The target was a bacterial antitoxin, or possibly one domain of it: MGYYKTIEGKKYDGELLDHAEKMTSGSGDGRISMADAEKLIKAVKDGDSYTDIEKDSVSYIRKNYKWTDAADEWFRAEVKKWAATK

The starting binder was an antibody Fv: VH: QVQLVQSGAEVKKPGASVKVSCKASGYTFTNYNINWVRQAPGQGLEWMGWINPKSGNTNYAQKVQGRVTMTADTSTSTAYMDLRSLRSDDTAVYYCARGGKNRTHIYYVDLRVWGQGTTVTVSS VL: DIVMTQTPLSLSVTPGQPASISCKSSQSQPEDYAKADEYWYLQKPGQPPQLLIYEFAVRASGVPDRFSGSGSGTDFTLKISRVEAEDVGIYYCMQNYKGRLTFGQGTKVEIK

Modelled complex:
Amino acid sequence: MGYYKTIEGKKYDGELLDHAEKMTSGSGDGRISMADAEKLIKAVKDGDSYTDIEKDSVSYIRKNYKWTDAADEWFRAEVKKWAATK
Amino acid sequence: QVQLVQSGAEVKKPGASVKVSCKASGYTFTNYNINWVRQAPGQGLEWMGWINPKSGNTNYAQKVQGRVTMTADTSTSTAYMDLRSLRSDDTAVYYCARGGKNRTHIYYVDLRVWGQGTTVTVSS
Amino acid sequence: DIVMTQTPLSLSVTPGQPASISCKSSQSQPEDYAKADEYWYLQKPGQPPQLLIYEFAVRASGVPDRFSGSGSGTDFTLKISRVEAEDVGIYYCMQNYKGRLTFGQGTKVEIK
């Protein structure tokens, strides 16, 4: 059984959400940076497949955390490219 | 429960104006954009624009730019779409739909909650 | 403005058989792909549209897993692994490019 977080009755990948929380809780402006986005994409790619829980978790992080414009645009493009190879 | 309820059907002559209302309930009205989408009889969906109820900022589709005004009344949680200089090809069902949170990047627009639609008929 | 081109415009499908709908964006520059996101809606007869897929591949709550979305760049696909009677209606792709929304022409899916 994997590590999950439940938010409003929906299950998410607990490790992915923990990464996003850690990246936005520091001394900066609370935004996911380009360096953070690169770490997040690696965590998504570490799995063998792009699962429904990973898809939901990526969507949650993209919508509920603040991002720099560069990081947001890069991450969205990378997720699409990686998902296309599966 | 999140709900959008629209005003009733309208019959108009060419050259007139129409104002459709969209009353929101079940959520914080000022936190989400309201989109307007229309559908002519037997045709596809056409986006008309959105309004941010908190700021009053709007973004209009090019086809209706100059003829449309979208407004929001935060005291009644109601959005309005006013279309002027009506033509017969404005005959359509007009929908309001709740868009994305207005504090999120503009790229995240899930039209999840739709009003029931308002039929506007423009005929001579 | 962007044009979203759906193919086919009409499908007649035997129940239990797969269906596939393609959507192509006129957005041609790679740097602009990052500023767009893609969606699929179903409009059943007499109803407002309902969201099926958002963020190109994420199923909305309550959407059966026989629906899947995929694609990148300019080409996006909705697949229904086994079409059922309740799946009839008109399917629309939509692209959100920097806050401006564009729907495809629609694909009517009906049971043969």
């Amino acid at each position: 059984m994997g590590y999950y977080k439940t938010i409003e009755g929906k299950k998410y990948d607990g490790e992915l959400l923990d990464h996003a929380e850690k990246m936005t809780s520091g001394s900066g402006d609370g935004r996911i940076s380009m360096a953070d986005a690169e770490k997040l994409i690696k965590a998504v790619k570490d799995g063998d497949s792009y699962t429904d829980i990973e898809k939901d978790s990526v969507s949650y992080i993209r919508k509920n955390y603040k991002w720099t414009d560069a990081a947001d645009e890069w991450f969205r493009a990378e997720v699409k490219k990686w998902a296309a190879t599966k | 429960q999140v709900q959008l309820v629209q005003s009733g059907a309208e019959v108009k002559k060419p050259g007139a104006s129409v104002k459709v209302s969209c009353k929101a309930s079940g959520y914080t009205f000022t936190n989400y954009n309201i989109n307007w989408v229309r559908q002519a009889p037997g045709q596809g969906l056409e986006w008309m624009g959105w309004i941010n109820p908190k700021s009053g900022n709007t973004n209009y589709a090019q086809k209706v730019q100059g003829r449309v005004t979208m407004t929001a009344d935060t005291s009644t949680s109601t959005a309005y779409m006013d279309l002027r200089s009506l033509r017969s090809d404005d005959t359509a069902v007009y929908y309001c739909a709740r868009g994305g949170k207005n504090r999120t990047h503009i790229y995240y627009v899930d039209l999840r909650v739709w009003g029931q639609g308002t039929t506007v008929t423009v005929s001579s | 403005d962007i044009v979203m081109t759906q193919t086919p415009l009409s499908l007649s499908v035997t129940p239990g058989q797969p269906a596939s709908i393609s959507c192509k964006s006129s957005q041609s520059q790679p740097e602009d792909y990052a500023k767009a996101d893609e969606y699929w809606y179903l409009q059943k007869p007499g109803q407002p549209p309902q969201l099926l897929i958002y963020e190109f591949a994420v199923r909305a709550s309550g959407v059966p897993d026989r629906f899947s979305g995929s694609g990148s760049g300019t080409d996006f696909t909705l697949k229904i692994s086994r079409v059922e009677a309740e799946d009839v209606g008109i399917y629309y792709c939509m692209q959100n490019y920097k806050g401006r929304l564009t729907f495809g022409q629609g694909t009517k899916v009906e049971i043969k």

The site was largely helical and heavily charged. It offered basic side chains at K55, R62, K63, R76 and K80, acidic ones at D52, D69, D72 and E73, and a small nonpolar patch around V79 and A83. The antibody met it mainly through CDR-H3, CDR-L1 and CDR-L2.

Binder residues carry H: or L: for the heavy or light chain and are numbered sequentially along each chain, while target residues have no prefix. All structures and binding effects described here were inferred by computation, and none was observed experimentally. Each candidate was made from the template, meaning the best design up to that point.

The first candidate, L:Y54V + L:F56E, was predicted to bind far more weakly than the starting design. The framework residue L:Y54 had rested against K63, and L:F56 in CDR-L2 had covered V79, K80 and A83. The variant could not be placed reliably on the target, so there were no new contacts to inspect. A carboxylate would be a poor replacement for a phenyl ring on that nonpolar patch, but two aromatic rings went at once and their costs could not be separated.

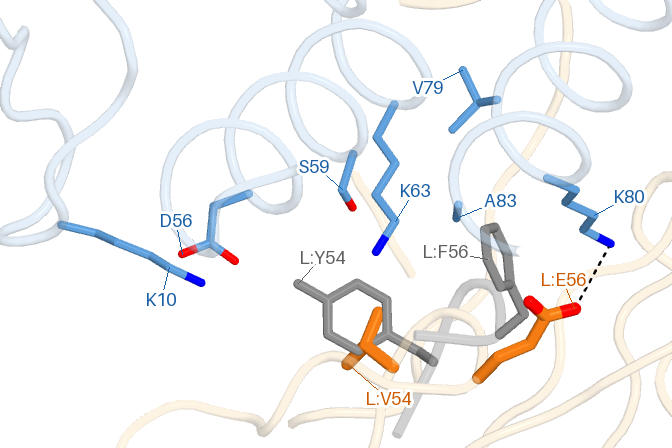
L:F56E and L:Y54V, with old side chains in gray, new ones in orange, and target residues including K63, V79, K80 and A83 in blue. In every panel, a dashed line is a polar contact in that particular model; the text goes by what most predictions agree on, which may be fewer bonds.

With H:Y107R + L:Y33Q, predicted affinity rose, and the pair was carried forward. In CDR-H3, H:Y107 had hydrogen-bonded to E73 and leaned on E73 and R76. The arginine instead formed salt bridges with D72 and E73, although it brought its positive charge near R76. Elsewhere, L:D37 gained a salt bridge to R76. Position L:33 in CDR-L1 only grazed K80, whether as tyrosine or glutamine. Charge pairing with the acidic patch was the most visible explanation, though the glutamine may also have contributed.

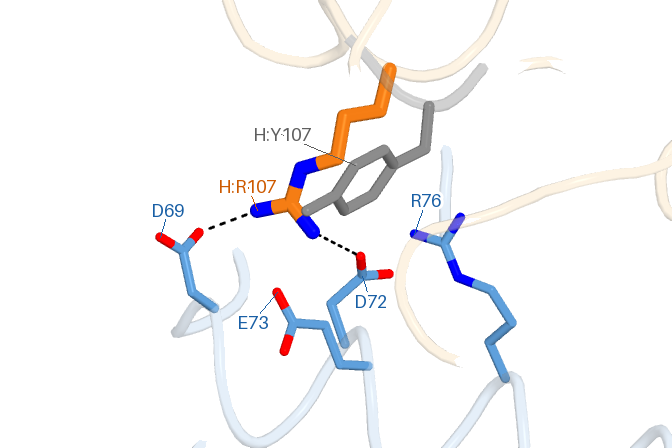
H:Y107R beside target residues D69, D72, E73 and R76.

The single substitution H:H105N ranked better and became part of the template. Neither histidine nor asparagine at this CDR-H3 position kept up a contact with the target, so the contacts did not explain the gain. An effect on the loop's preferred shape was one possibility.

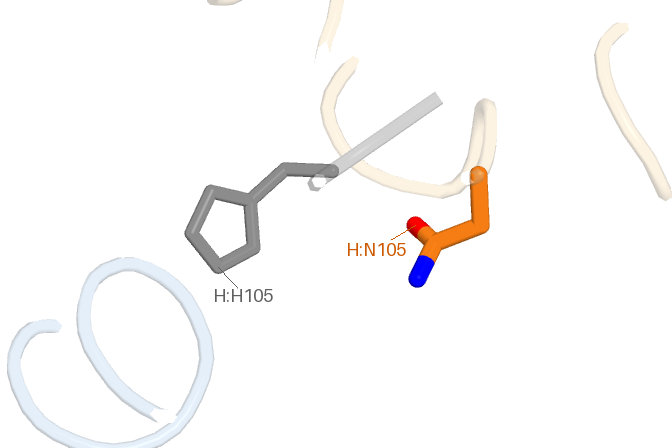
H:H105N, with the old binder laid onto the new pose and no target residue near enough to draw.

L:D37E scored far below the template. The CDR-L1 aspartate had formed salt bridges with R62 and R76 while lying against R76. Glutamate kept the charge pairing but lost that packing, and the binder shifted on the target. H:R107 no longer pressed against D72, H:Y108 lost its hydrogen bond to the R62 backbone, and the L:K35 backbone lost its bond to R76. The likely reading was that one extra methylene could be accommodated only by disturbing the rest of the interface, even though the charge was unchanged.

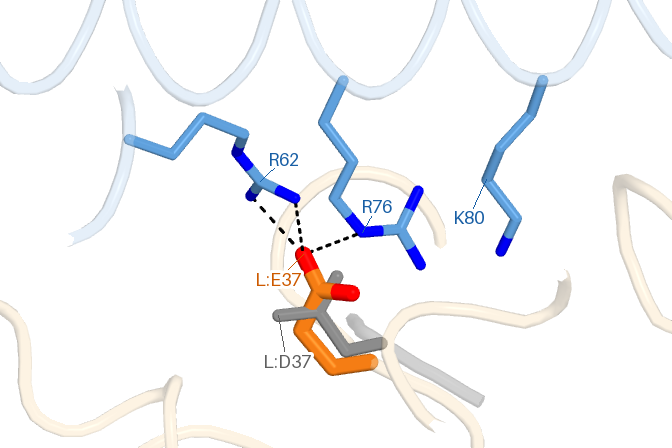
L:D37E among target residues R62, R76 and K80.

Predicted affinity fell with H:R103Y + H:R107Y. In the template, H:R107 had lain against W67 and D72 and formed a salt bridge with D72, whereas the restored tyrosine only brushed D72 and R76. Position H:103 went from no lasting contact to a faint one with K66. New hydrogen bonds from H:K101 to N64 and from H:T104 to the K63 backbone did not rescue the candidate, and the L:K35 backbone bond to R76 disappeared. The result fitted a preference for arginine at H:107 without isolating it.

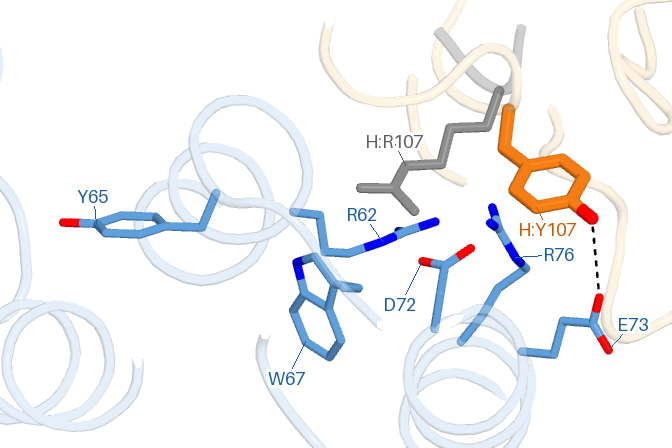
H:R107Y with nearby target residues, including W67, D72, E73 and R76.

The candidate H:D110W + H:R112Q ranked far worse. Both CDR-H3 positions had faced K63, with H:D110 forming a salt bridge and H:R112 holding a like charge nearby. No dependable model of the complex emerged. Removing the arginine might have eased repulsion, so I suspected the exchange of the lysine's acidic partner for a bulky indole, but the pair left that unproven.

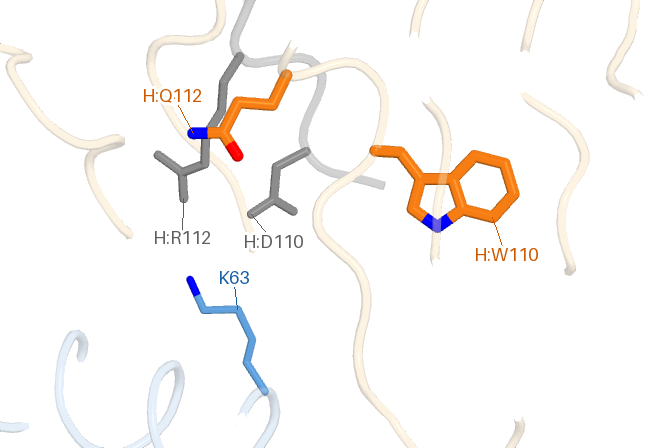
H:D110W and H:R112Q next to target residue K63.

L:E55F + L:R59Y was predicted to bind much more weakly. L:E55 had been well connected, with salt bridges to R62 and K63 as well as a hydrogen bond and close packing with S59. L:R59 had paired with D52. The variant had no trustworthy binding pose. Aromatic rings cannot supply those salt bridges, which suggested that CDR-L2 depended on charge complementarity at one or both positions.

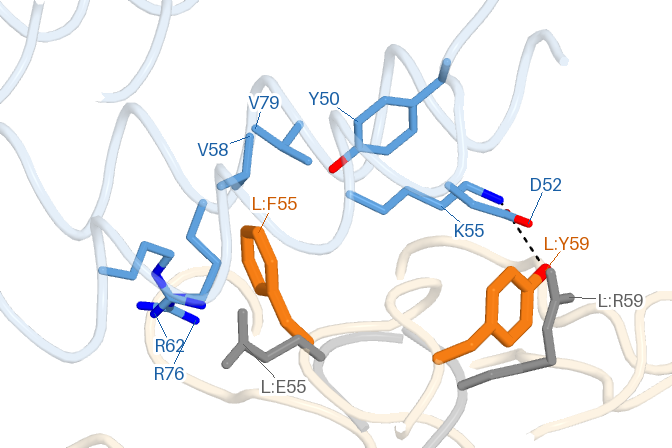
L:E55F and L:R59Y with target residues including D52, K55 and R62.

For L:A34Y + L:Y54N, predicted affinity fell steeply. The small L:A34 side chain had sat against E73, while L:Y54 made only glancing contact with S59 and K63 in this template. Again the binder could not be positioned with confidence. Tyrosine may have been too large for the space beside the target helix, or asparagine may have given CDR-L2 less support than the framework ring had.

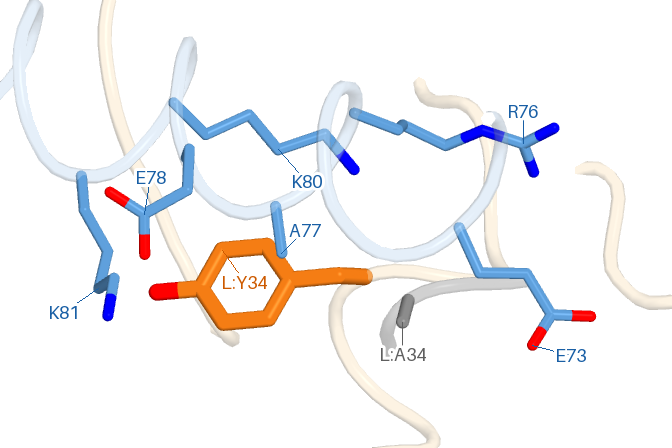
L:A34Y, with the variant laid onto the earlier design's pose, near target residues including E73, R76, A77 and K80.

H:R107Y + L:A57L scored far below the template. This time the tyrosine at H:107 held no stable contact, giving up the arginine's interactions with W67 and D72. Leucine at L:57 lay against K55 just as alanine had. A few contacts appeared, including H:I106 against D72, but CDR-L1 lost the packing of L:A34 with E73 and of L:D37 with R76, along with the L:K35 backbone bond. Removing the arginine had again accompanied a decline, although the larger leucine could have shared the blame.

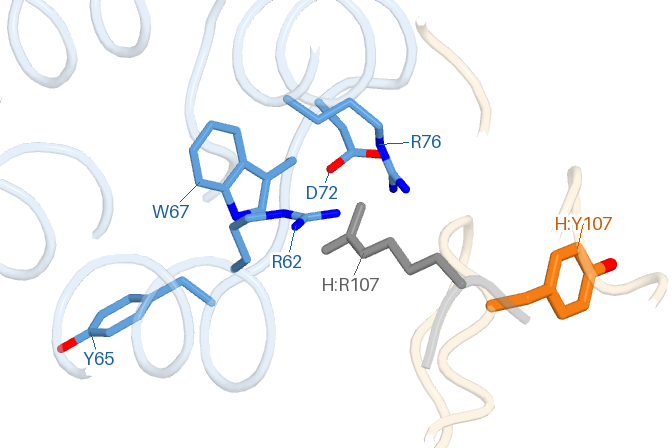
H:R107Y with target residues R62, Y65, W67, D72 and R76.

The candidate H:I106L + H:R112H was predicted to bind more tightly and became the new template. Position H:106 had no persistent target contact before or after. H:R112 had placed a positive charge close to K63, whereas the shorter, mostly neutral histidine made no regular contact. Relief of that repulsion was a reasonable inference, though an effect of the leucine on the loop could not be excluded. The gain came despite the loss of the L:K35 backbone bond to R76, so that bond was apparently dispensable.

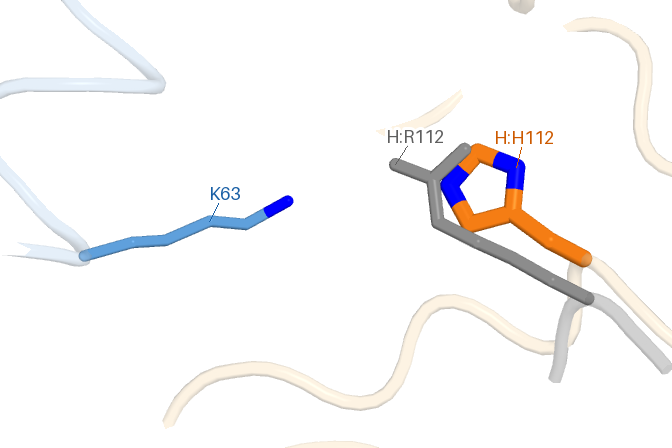
H:R112H near target residue K63.

H:T104I + L:D37E ranked far worse than this new template. H:T104 had no sustained contact there, while L:D37 still bridged R62 and R76. The modelling gave no reliable arrangement for the variant. Because glutamate at L:37 had already been very costly by itself, it was the natural suspect, but that did not clear the isoleucine.

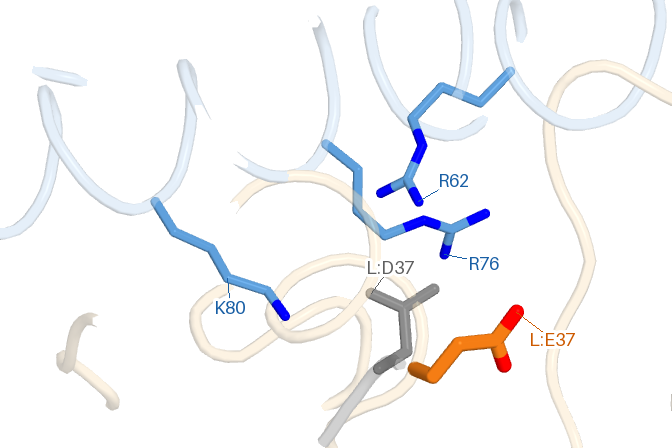
L:D37E, with the variant laid onto the earlier design's pose, beside target residues R62, R76 and K80.

With H:T104I + L:Q33Y, predicted affinity dropped sharply. Position H:104 remained without a lasting contact, L:33 still only skimmed K80, and the L:A57 backbone even gained a hydrogen bond to K55. These contacts did not account for the loss. Both substitutions put more hydrophobic side chains in place of polar ones, which might have altered loop conformation or solvation.

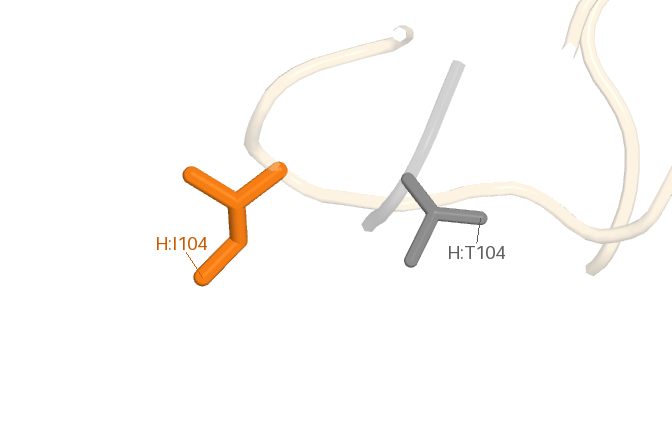
H:T104I, with the old binder laid onto the new pose and no target residue within drawing range.

On its own, L:Y54I scored below the template. The tyrosine had made light contact with K10, S59 and K63, and isoleucine retained this only with S59 and K63. Elsewhere, the L:K35 and L:A36 backbones gained hydrogen bonds to R76, and L:V58 settled against S59, yet these additions did not compensate. The ring may have suited the edge of the interface, or supported the neighbouring loop, better than a beta-branched side chain.

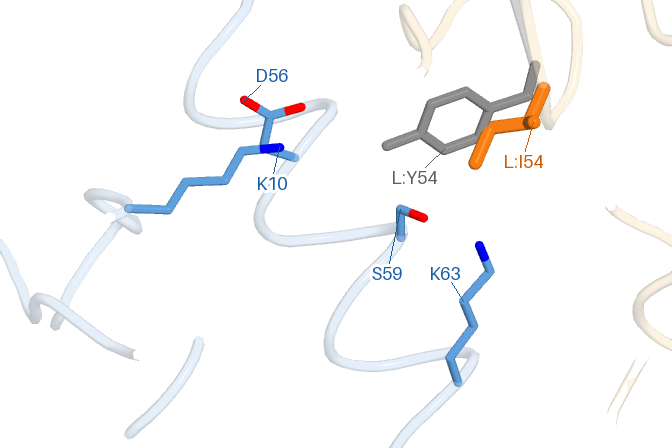
L:Y54I with target residues K10, D56, S59 and K63.

L:Q33Y + L:K35H was predicted to bind far more weakly. Histidine at L:35 stayed against E73 and added a hydrogen bond to it, while tyrosine at L:33 made marginal contact with R76 and K80. Losing the lysine's positive charge near an acidic residue might have outweighed the new bond. However, this was also the second large decline involving L:Q33Y, which hinted that glutamine mattered more than its sparse contacts suggested.

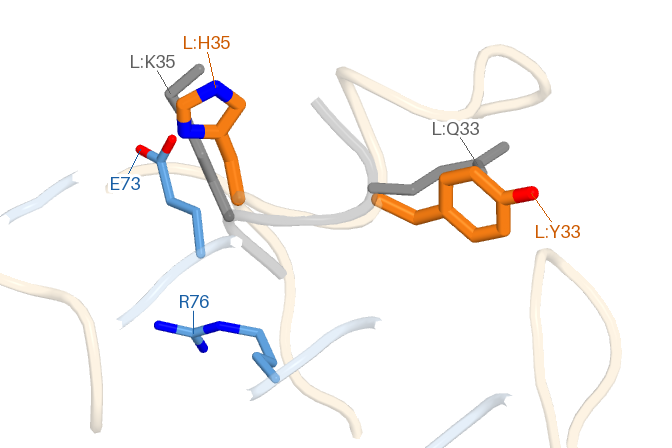
L:K35H and L:Q33Y beside target residues E73 and R76.

The substitution L:A34T ranked worse. Like alanine, threonine rested against E73 and hydrogen-bonded to R76 through its backbone, so the contacts offered no clear cause. A preference for a small side chain would fit both this result and the earlier candidate containing L:A34Y.

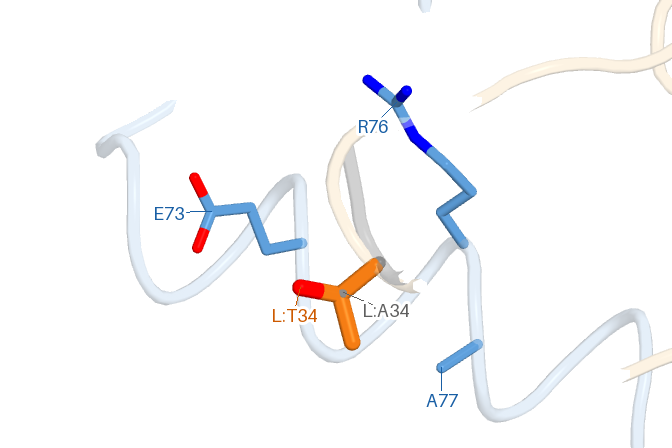
L:A34T with target residues E73, R76 and A77.

The best design overall carried H:H105N + H:I106L + H:Y107R + H:R112H + L:Y33Q. It ranked far better than the starting antibody, and its interface was modelled with confidence.

Its sequence was: VH: QVQLVQSGAEVKKPGASVKVSCKASGYTFTNYNINWVRQAPGQGLEWMGWINPKSGNTNYAQKVQGRVTMTADTSTSTAYMDLRSLRSDDTAVYYCARGGKNRTNLRYVDLHVWGQGTTVTVSS VL: DIVMTQTPLSLSVTPGQPASISCKSSQSQPEDQAKADEYWYLQKPGQPPQLLIYEFAVRASGVPDRFSGSGSGTDFTLKISRVEAEDVGIYYCMQNYKGRLTFGQGTKVEIK

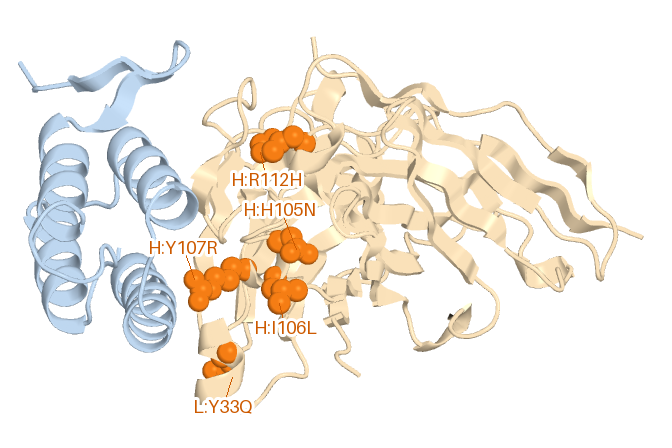
The whole final complex, with the target in pale blue, the binder in pale orange, and side chains that differ from the start as orange spheres.

Against this target, the predictions favored a binder that matched each charged patch locally. Acidic side chains served the basic residues: L:D37 for R62 and R76, L:E55 for R62 and K63, L:E38 for K80, and H:D110 for K63. Arginines served the acidic ones, with H:R107 reaching D69 and D72 in the final model and L:R59 pairing with D52. Aromatic packing came from L:F56 over V79, K80 and A83, and from H:Y108 along R62 and K63. The favored design also kept a small alanine at L:34 and lysine at L:35 beside E73, plus tyrosine at L:54.

The predictions argued against lengthening L:D37 even to glutamate, enlarging L:A34 or replacing the L:Y54 ring. With less certainty, because the evidence came from paired substitutions, they also argued against trading salt-bridging residues for aromatics, putting an acid on the nonpolar patch, or leaving a positive charge at H:112 beside K63. Loop positions with little target contact deserved care as well: asparagine was favored over histidine at H:105, and glutamine at L:33 and threonine at H:104 looked like the safer choices.